An arginine on one of the target's helices sits at the centre of the charged part of this site, with glutamates nearby and a beta strand alongside. The target is a ribbon-helix-helix CopG domain-containing protein from the TACK group, possibly just one domain of it, and the binder is a nanobody. Every effect below comes from how a model rates a predicted interface, so structures and outcomes are computed, not measured.

Target sequence: MILVIRGVDNKKLREFKAEAKRRGLSLSQALEEAIELWLKKVEADENNAAYEREKNRLKEYYGKYAVFAYGKLLGVYETLEDVTETLKKLSQRPRHSIVVRIGIDDAARAEMEWWGGSLSKSKL

Starting nanobody: QVQLVESGGGLVQAGGSLRLSCAASGFTSDISVMAWYRQAPGKEREWVAAIFVVTGQTKYADSVKGRFTISRDNAKNTVYLQMNSLKPEDTAVYYCYVSAGGEYWGQGTQVTVSA

Predicted starting complex, target first:
């Protein structure tokens, strides 16, 4: 709908508007993209924090898959098929999730974007 | 203030049953994992069972599989451990554990299984 915001830096706003125009986007379309990216970043930061908090306790599950979303450890699974099934069953799709093979993957390289991404590690 | 209150421990004969409860309160972050650990005299604390709050997945140590069941009351942030077919080897102090933006431990409840 309509949103009125005050106190935005004029230089940043001018640059944002100019870039939207160059890309053939309405200002509202560009803002929606920016909002989505920011929300995804917030979720990613929360999931990375959850991974860092839990990683030492997960060593007991060496070789298994841990899944993080919503800033939480969702579970530990035997196969990527089980992970995929669990993620598809979530009532609300997360913007970001982490899938890590415990003791094998670098967690930063196991980050995945939900809906529109293949598993990033499967197609590097 | 965060509180974890365990109850349900006690003395029971081998083959008997006990149900532990842990009521979690005062959390400002959403709870992610609830679990039980135990520590027998002279041994290190060991993991027993866990429940992952979002999915409801449960996991068990091999030594308790088929005998113990972890469950949660979704409305009350209370986790339970139903312990059946108890053995003297199950004798320990049982600790409630919660992950919720940090790690939290209860004070423990004694379970003693007599031969």
């Amino acid at each position: 709908m309509i949103l009125v915001i005050r106190g935005v830096d004029n230089k940043k706003l001018r640059e944002f508007k100019a870039e939207a125009k160059r890309r053939g986007l309405s200002l509202s379309q560009a803002l929606e993209e920016a909002i989505e990216l920011w929300l995804k970043k917030v979720e990613a930061d929360e999931n990375n924090a959850a991974y860092e908090r839990e990683k030492n306790r997960l060593k007991e599950y060496y070789g298994k898959y841990a899944v993080f979303a919503y800033g939480k450890l969702l579970g530990v699974y035997e196969t990527l098929e089980d992970v995929t099934e669990t993620l598809k069953k979530l009532s609300q799709r997360p913007r970001h999730s982490i899938v890590v093979r415990i003791g094998i993957d670098d967690a930063a390289r196991a980050e995945m974007e939900w809906w529109g991404g293949s598993l990033s590690k499967s197609k590097l | 203030q965060v509180q974890l209150v365990e109850s349900g421990g006690g003395l029971v004969q081998a083959g008997g049953s006990l149900r532990l409860s842990c009521a979690a309160s005062g959390f400002t972050s959403d709870i992610s994992v609830m679990a039980w650990y135990r520590q027998a005299p002279g041994k290190e604390r060991e993991w027993v069972a866990a429940i992952f709050v979002v999915t409801g997945q449960t996991k068990y140590a091999d030594s308790v599989k088929g005998r113990f069941t972890i469950s949660r009351d979704n409305a009350k942030n209370t986790v339970y451990l139903q312990m059946n077919s108890l053995k003297p080897e199950d004798t320990a102090v049982y600790y409630c554990y919660v992950s919720a933006g940090g790690e939290y431990w209860g004070q423990g409840t004694q379970v003693t299984v007599s031969a």

Numbering runs sequentially along each chain, with no antibody scheme, and all edits are in the nanobody. At the start, its CDR1 and CDR2 loops lie along the target strand from Lys72 to Tyr77, while CDR3 meets the target's helical Glu54 and Arg57. This design is the current lead until a mutant beats it.

The first mutant combines p.Ser99Lys and p.Glu103Gln in CDR3, and it scores far below the starting design. Ser99 hydrogen bonds to target Glu54, and Glu103 forms a salt bridge with target Arg57. The model cannot place the mutant reliably, so its new contacts are unknown. Adding a positive charge while removing a negative one near Arg57 may be unfavorable, but the two effects cannot be separated.

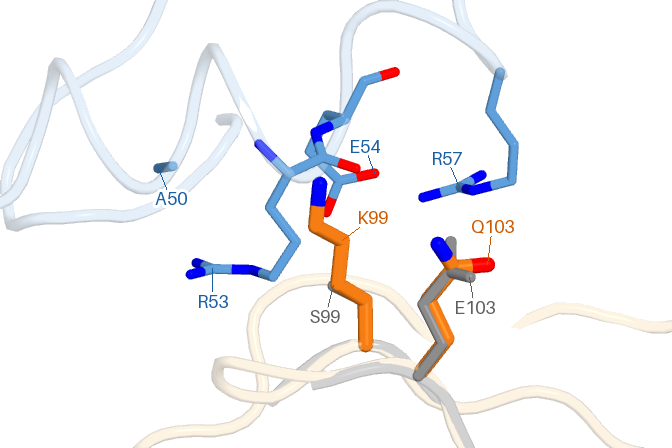
Edits p.Ser99Lys and p.Glu103Gln are laid onto the earlier pose near Arg53, Glu54 and Arg57, with old side chains gray, new ones orange and target residues blue. In every panel, a dashed line is a polar contact in that particular model; the text follows the consensus of the predictions, so the two can differ.

Pairing p.Tyr97His with p.Ser99Arg gives a design that ranks lower than the current lead. Tyr97 in CDR3 lies against target Arg57 and hydrogen bonds to it, and the shorter histidine may do neither. Arginine also replaces the serine that bonds to target Glu54. No dependable pose emerges to show which change matters.

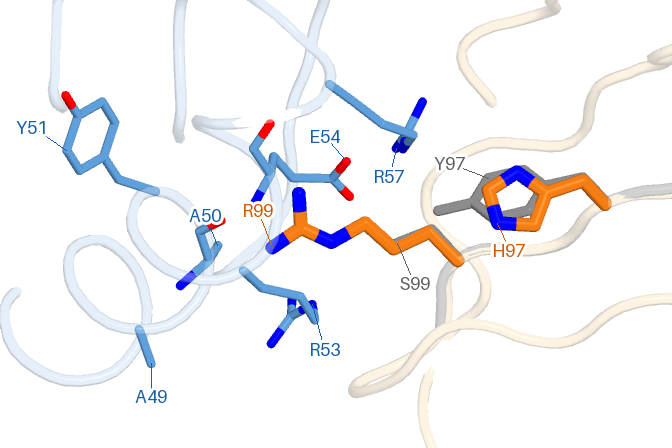
Edits p.Tyr97His and p.Ser99Arg are overlaid on the earlier pose, with target Arg53, Glu54 and Arg57.

With p.Asp30Glu and p.Ile31Val in CDR1, the modelled interaction is essentially unchanged. Glu30 keeps the salt bridge that aspartate makes with target Lys72, though it loses the packing, and residue 31 only grazes that lysine either way. Framework Tyr37 gains a hydrogen bond to target Arg57. These conservative edits seem tolerated, but neither is kept.

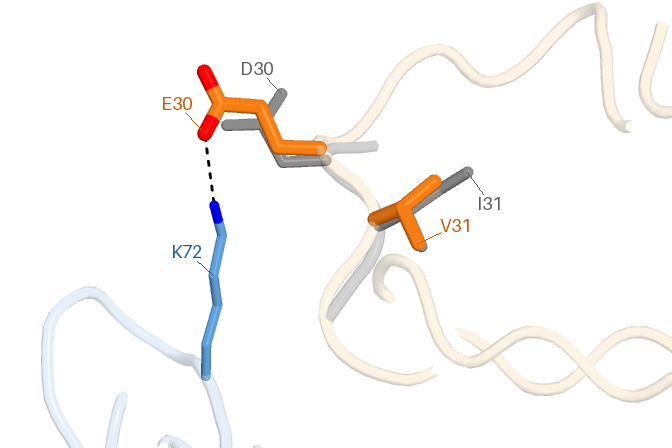
Edits p.Asp30Glu and p.Ile31Val are shown with target Lys72.

Next come p.Phe52Val and p.Tyr97His, which together are expected to reduce affinity sharply. Phe52 in CDR2 covers target Leu73, Leu74 and Gly75, a stretch that valine is probably too small to span. Tyr97, the partner of target Arg57, goes as well, and the predicted placement is too uncertain to apportion the loss.

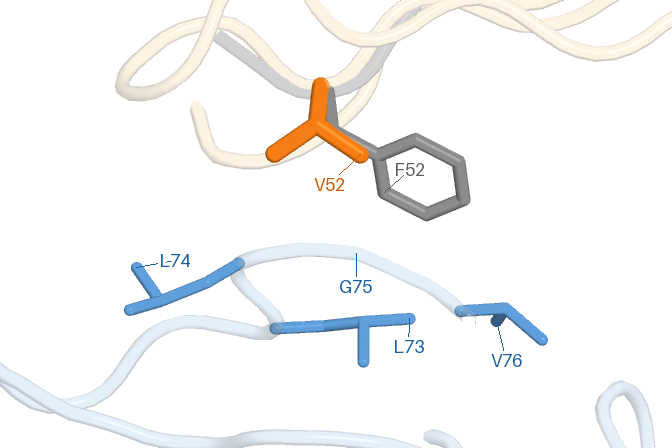
Edit p.Phe52Val is laid onto the earlier pose beside target Leu73, Leu74, Gly75 and Val76.

The mutant carrying p.Ile31Val and p.Tyr97Glu scores above the current lead. Glu97 replaces the tyrosine's hydrogen bond and packing with a salt bridge to target Arg57. Binder Val33 now rests against that arginine too, while Glu103 loses its bridge to it. Val31 still hardly reaches target Lys72 and was part of a neutral pair earlier, so the new charge pairing is the likelier cause, though it is not tested alone. Both edits are carried forward.

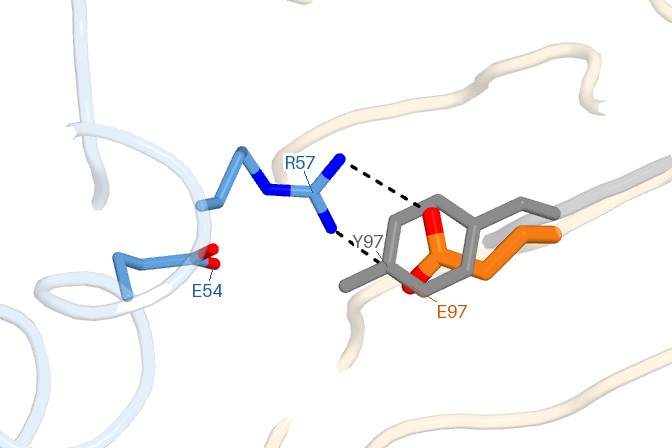
Edit p.Tyr97Glu is shown with target Glu54 and Arg57.

Adding p.Thr55Val and p.Gly101Glu leaves the ranking about where it is. In CDR2, Val55 still packs against target Leu74 but lacks the hydroxyl that bonds to its backbone. In CDR3, Glu101 only brushes target Arg53, as glycine does. Elsewhere, binder Phe52 and Gln57 gain packing on target Val76 and Gly75 respectively, and the Ala100 backbone bonds to Arg53. Gains and losses may cancel, and the current lead stays.

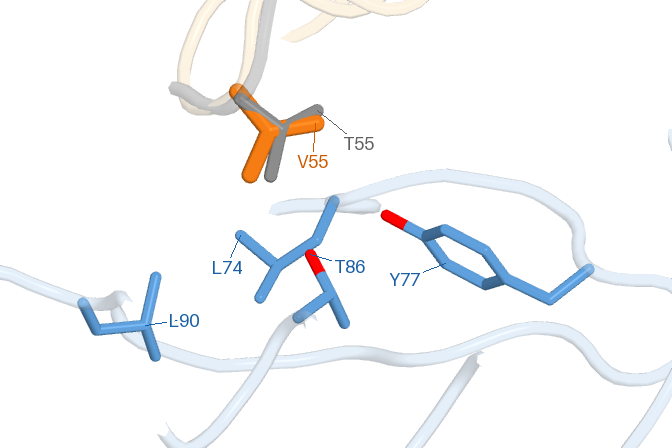
Edit p.Thr55Val is shown among target Leu74, Tyr77, Thr86 and Leu90.

After p.Val33Leu and p.Gly101Arg, the nanobody is about as likely to bind as the current lead, by the model. Arg101 reaches target Glu46 for a salt bridge, and new hydrogen bonds link binder Ser29, Tyr37 and Ala100 to target Lys72, Arg57 and Arg53 respectively. However, Leu33 in CDR1 keeps only the Arg57 contact and leaves target Leu73, while binder Val54 comes away from Lys72. Poorer strand packing could offset the polar gains. The pair is not kept.

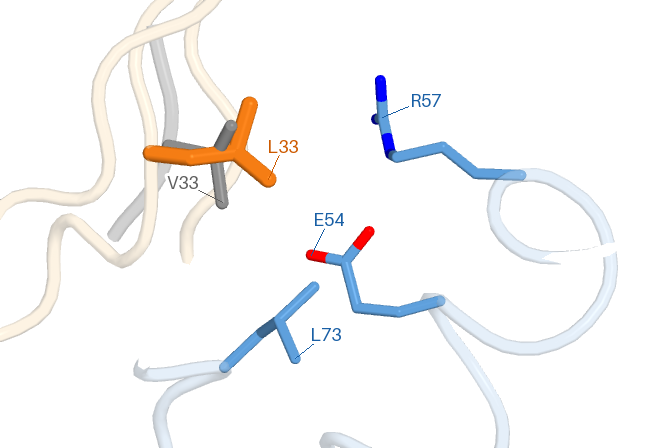
Edit p.Val33Leu is shown with target Glu54, Arg57 and Leu73.

Combining p.Ser32Gly and p.Val54Thr makes the modelled interaction much weaker. Ser32 in CDR1 sits against target Lys72 and hydrogen bonds to the Leu73 backbone, and Val54 in CDR2 nestles against target Tyr70, Lys72 and Leu74. Glycine removes a hydroxyl and loosens the loop, while threonine brings a polar group to a largely greasy contact. Either could explain why the model finds no convincing pose.

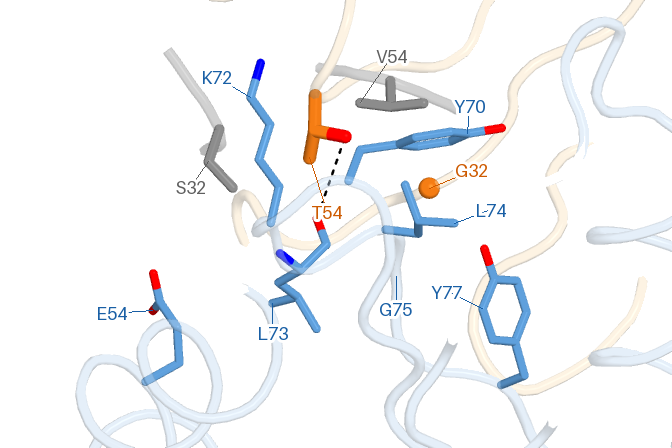
Edits p.Ser32Gly and p.Val54Thr are shown with target Tyr70, Lys72, Leu73 and Leu74.

The CDR2 pair p.Gln57Ala and p.Lys59Arg ranks far lower than the current lead. Binder Gln57 and Lys59 both hydrogen bond to the backbone of target Val76, with Gln57 also leaning on Tyr77 and Lys59 on Tyr61 and Val76. Alanine has no side chain group for such a bond, and arginine keeps the charge but changes the geometry. These remain guesses, since the mutant's position is unresolved.

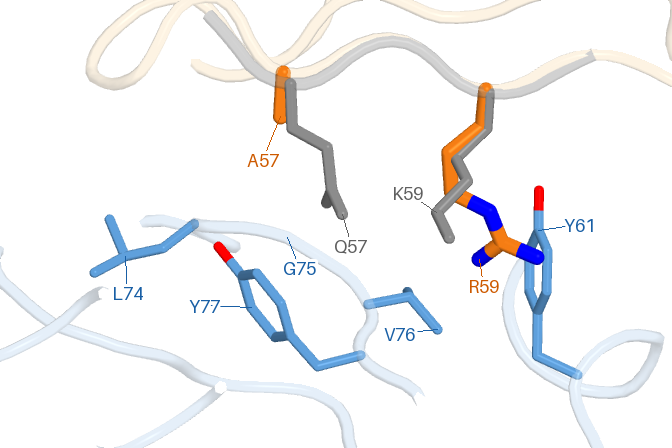
Edits p.Gln57Ala and p.Lys59Arg are overlaid on the earlier pose, with target Tyr61, Val76 and Tyr77.

A mutant with p.Val31Asp and p.Ser99Ile is much less likely to bind, by the model. Isoleucine cannot replace Ser99's hydrogen bond and would put a hydrocarbon beside the charge of target Glu54. Val31 has little contact to lose, although aspartate might alter the shape of CDR1. The prediction offers no trustworthy contacts to check either idea.

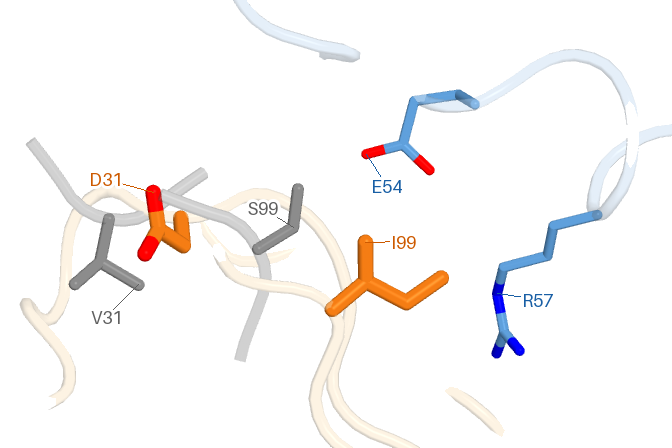
Edits p.Val31Asp and p.Ser99Ile are shown with target Glu54 and Arg57.

Introducing p.Ser32Asp with p.Ala35Leu drops the score far below the current lead's. Aspartate cannot donate a hydrogen bond to the target's Leu73 backbone as Ser32 can. Ala35, at the end of CDR1, scarcely meets target Arg57, and leucine may be too bulky there. The pose is again uncertain, so either edit could be responsible.

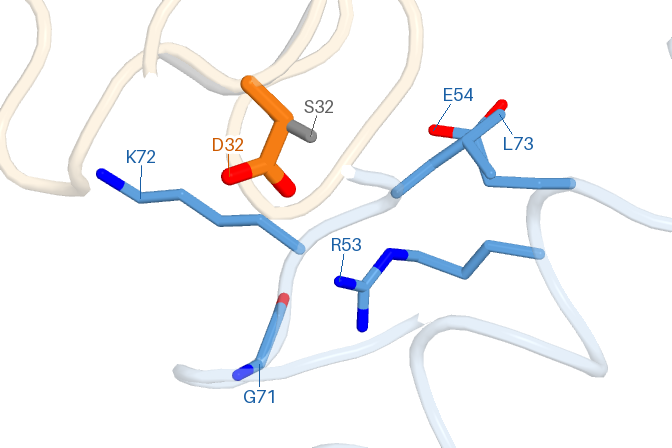
Edit p.Ser32Asp is laid onto the earlier pose near target Glu54, Lys72 and Leu73.

For p.Phe52Tyr plus p.Thr55Asp, the expected result is a large reduction in affinity. Tyrosine adds a hydroxyl to the ring lying over target Leu73 to Gly75, and aspartate puts a charge where Thr55 packs on Leu74 and bonds to its backbone. No reliable complex is predicted. Valine at 55 was tolerated without that bond, so any harm there more plausibly comes from the charge.

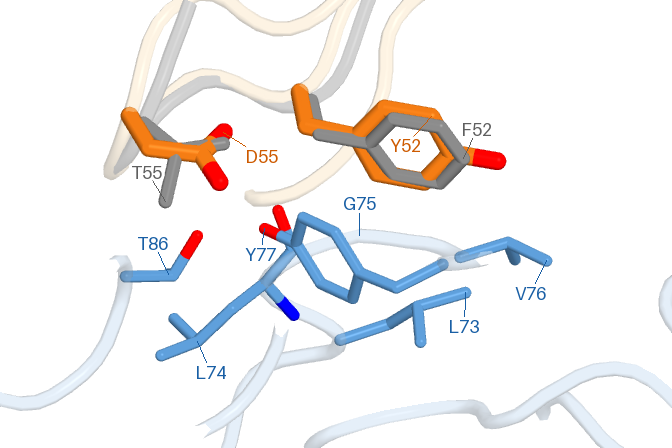
Edits p.Phe52Tyr and p.Thr55Asp are overlaid on the earlier pose, along target Leu73 to Tyr77.

The modelled interaction gets far weaker with p.Val31Gln and p.Phe52Ser, and the model settles on no clear arrangement. Serine removes the ring that covers target Leu73, Leu74 and Gly75, whereas Val31 is only marginally in touch with target Lys72. That makes Phe52 the stronger suspect, although its valine, tyrosine and serine replacements each came with a second edit.

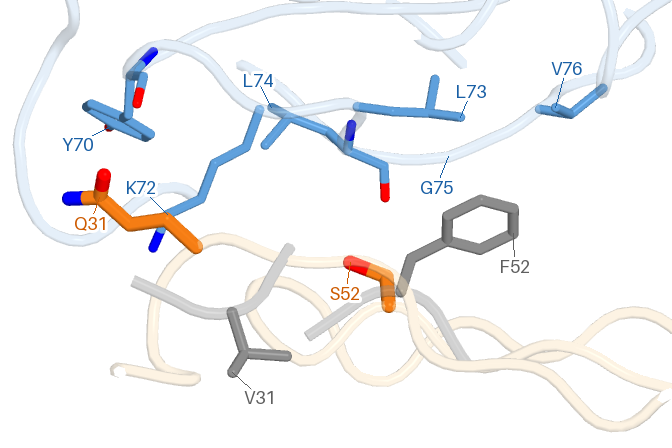
Edits p.Val31Gln and p.Phe52Ser are laid onto the earlier pose, with target Lys72, Leu73, Leu74 and Gly75.

Putting p.Val31Leu together with p.Thr55Arg yields a mutant that ranks much lower. Leucine looks a mild change at the fringe near target Lys72, while arginine puts a long, charged chain where threonine fits against target Leu74. There is no credible pose to inspect, but the result agrees with position 55 preferring something compact and uncharged.

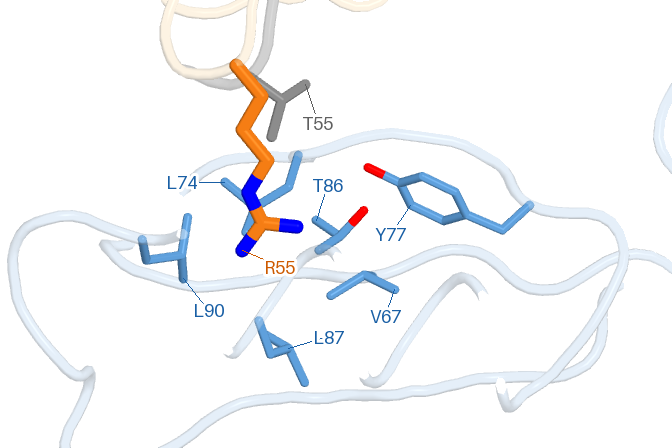
Edit p.Thr55Arg is overlaid on the earlier pose among target Leu74, Tyr77, Thr86 and Leu90.

Together, p.Val31Pro and p.Ser99Arg are expected to enhance affinity. Arg99 turns the serine's hydrogen bond to target Glu54 into a salt bridge and packs against both Glu54 and Arg57, despite the latter's like charge. Binder Tyr37 and Glu103 engage Arg57 again, and the Gly101 backbone bonds to target Arg53. Pro31 remains at the margin of target Lys72. Binder Ser32 loses its bond to the Leu73 backbone, Val33 its packing on Arg57, and Val54 its packing on Lys72.

Why does Arg99 fare differently here? Earlier it came with His97, and Lys99 came with the loss of Glu103. Now both Glu97 and Glu103 are present, plausibly balancing the neighboring positive charges. Proline may also help by stiffening CDR1, so the credit is shared. This mutant becomes the current lead.

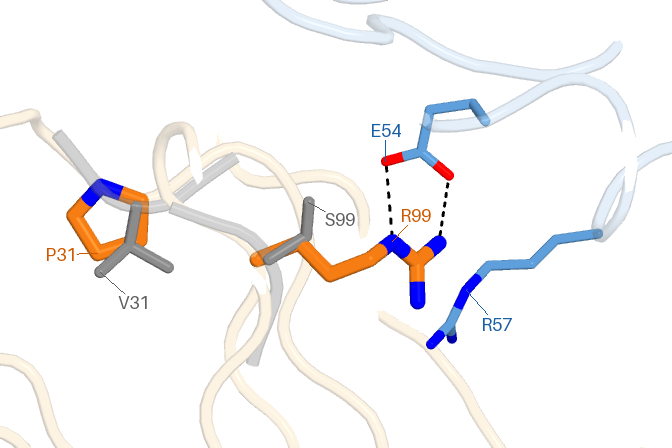
Edits p.Val31Pro and p.Ser99Arg are shown with target Glu54 and Arg57.

On its own, p.Gly101Arg scores above that lead. The backbone hydrogen bond from residue 101 to target Arg53 gives way to a salt bridge with target Glu46, and binder Ser32 recovers its bond to the Leu73 backbone. Here the gain belongs to a single edit, which is kept. The same bridge brought no net benefit alongside Leu33, so its value may depend on strand packing or on the other edits now present.

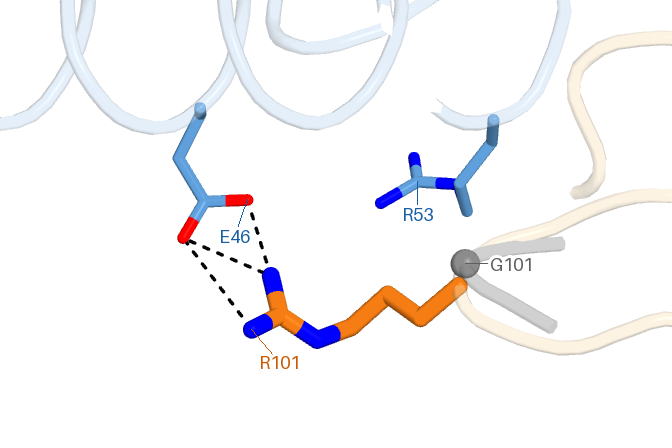
Edit p.Gly101Arg is shown with target Glu46 and Arg53.

The single edit p.Ala100Ser neither strengthens nor weakens the modelled interaction appreciably. This CDR3 residue bonds to target Arg53 through its backbone, which serine does just as alanine does. The added hydroxyl finds no partner on the target, and alanine stays.

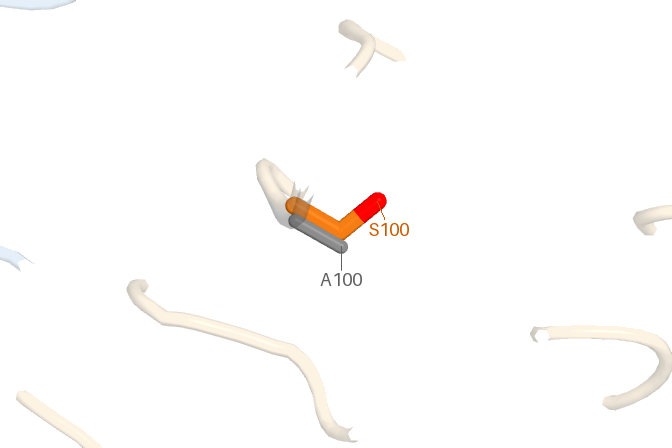
Edit p.Ala100Ser is shown with no target residue close enough to be drawn.

The best design overall carries p.Ile31Pro, p.Tyr97Glu, p.Ser99Arg and p.Gly101Arg. It ranks far higher than the starting nanobody, though its predicted interface is only moderately confident.

Final nanobody: QVQLVESGGGLVQAGGSLRLSCAASGFTSDPSVMAWYRQAPGKEREWVAAIFVVTGQTKYADSVKGRFTISRDNAKNTVYLQMNSLKPEDTAVYYCEVRARGEYWGQGTQVTVSA

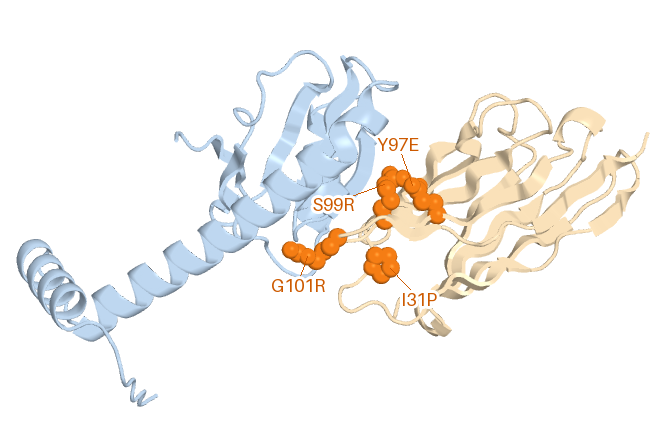
The whole final complex is shown with the target pale blue, the binder pale orange and side chains that differ from the start as orange spheres.

So what does this target want? Along its strand, the predictions favor close packing and hydrogen bonds to the backbone. On the binder, that means the Phe52 ring over Leu73 to Gly75, compact hydrophobic Val33 and Val54, a small uncharged residue at 55, and polar Ser32, Gln57 and Lys59 to bond with the Leu73 and Val76 backbone. On the helical side, they favor matched charges: binder Glu97 and Glu103, supported by Tyr37, for target Arg57, binder Arg99 for target Glu54, and binder Arg101 for target Glu46. Position 100 works through its backbone and accepts alanine or serine.

The predictions argue against replacing Phe52, charging position 55, stripping the side chains that bond to the strand, putting a hydrophobic residue at 99, or making 99 positive without both glutamates nearby. Those warnings all come from paired edits, so they are less certain for any single position.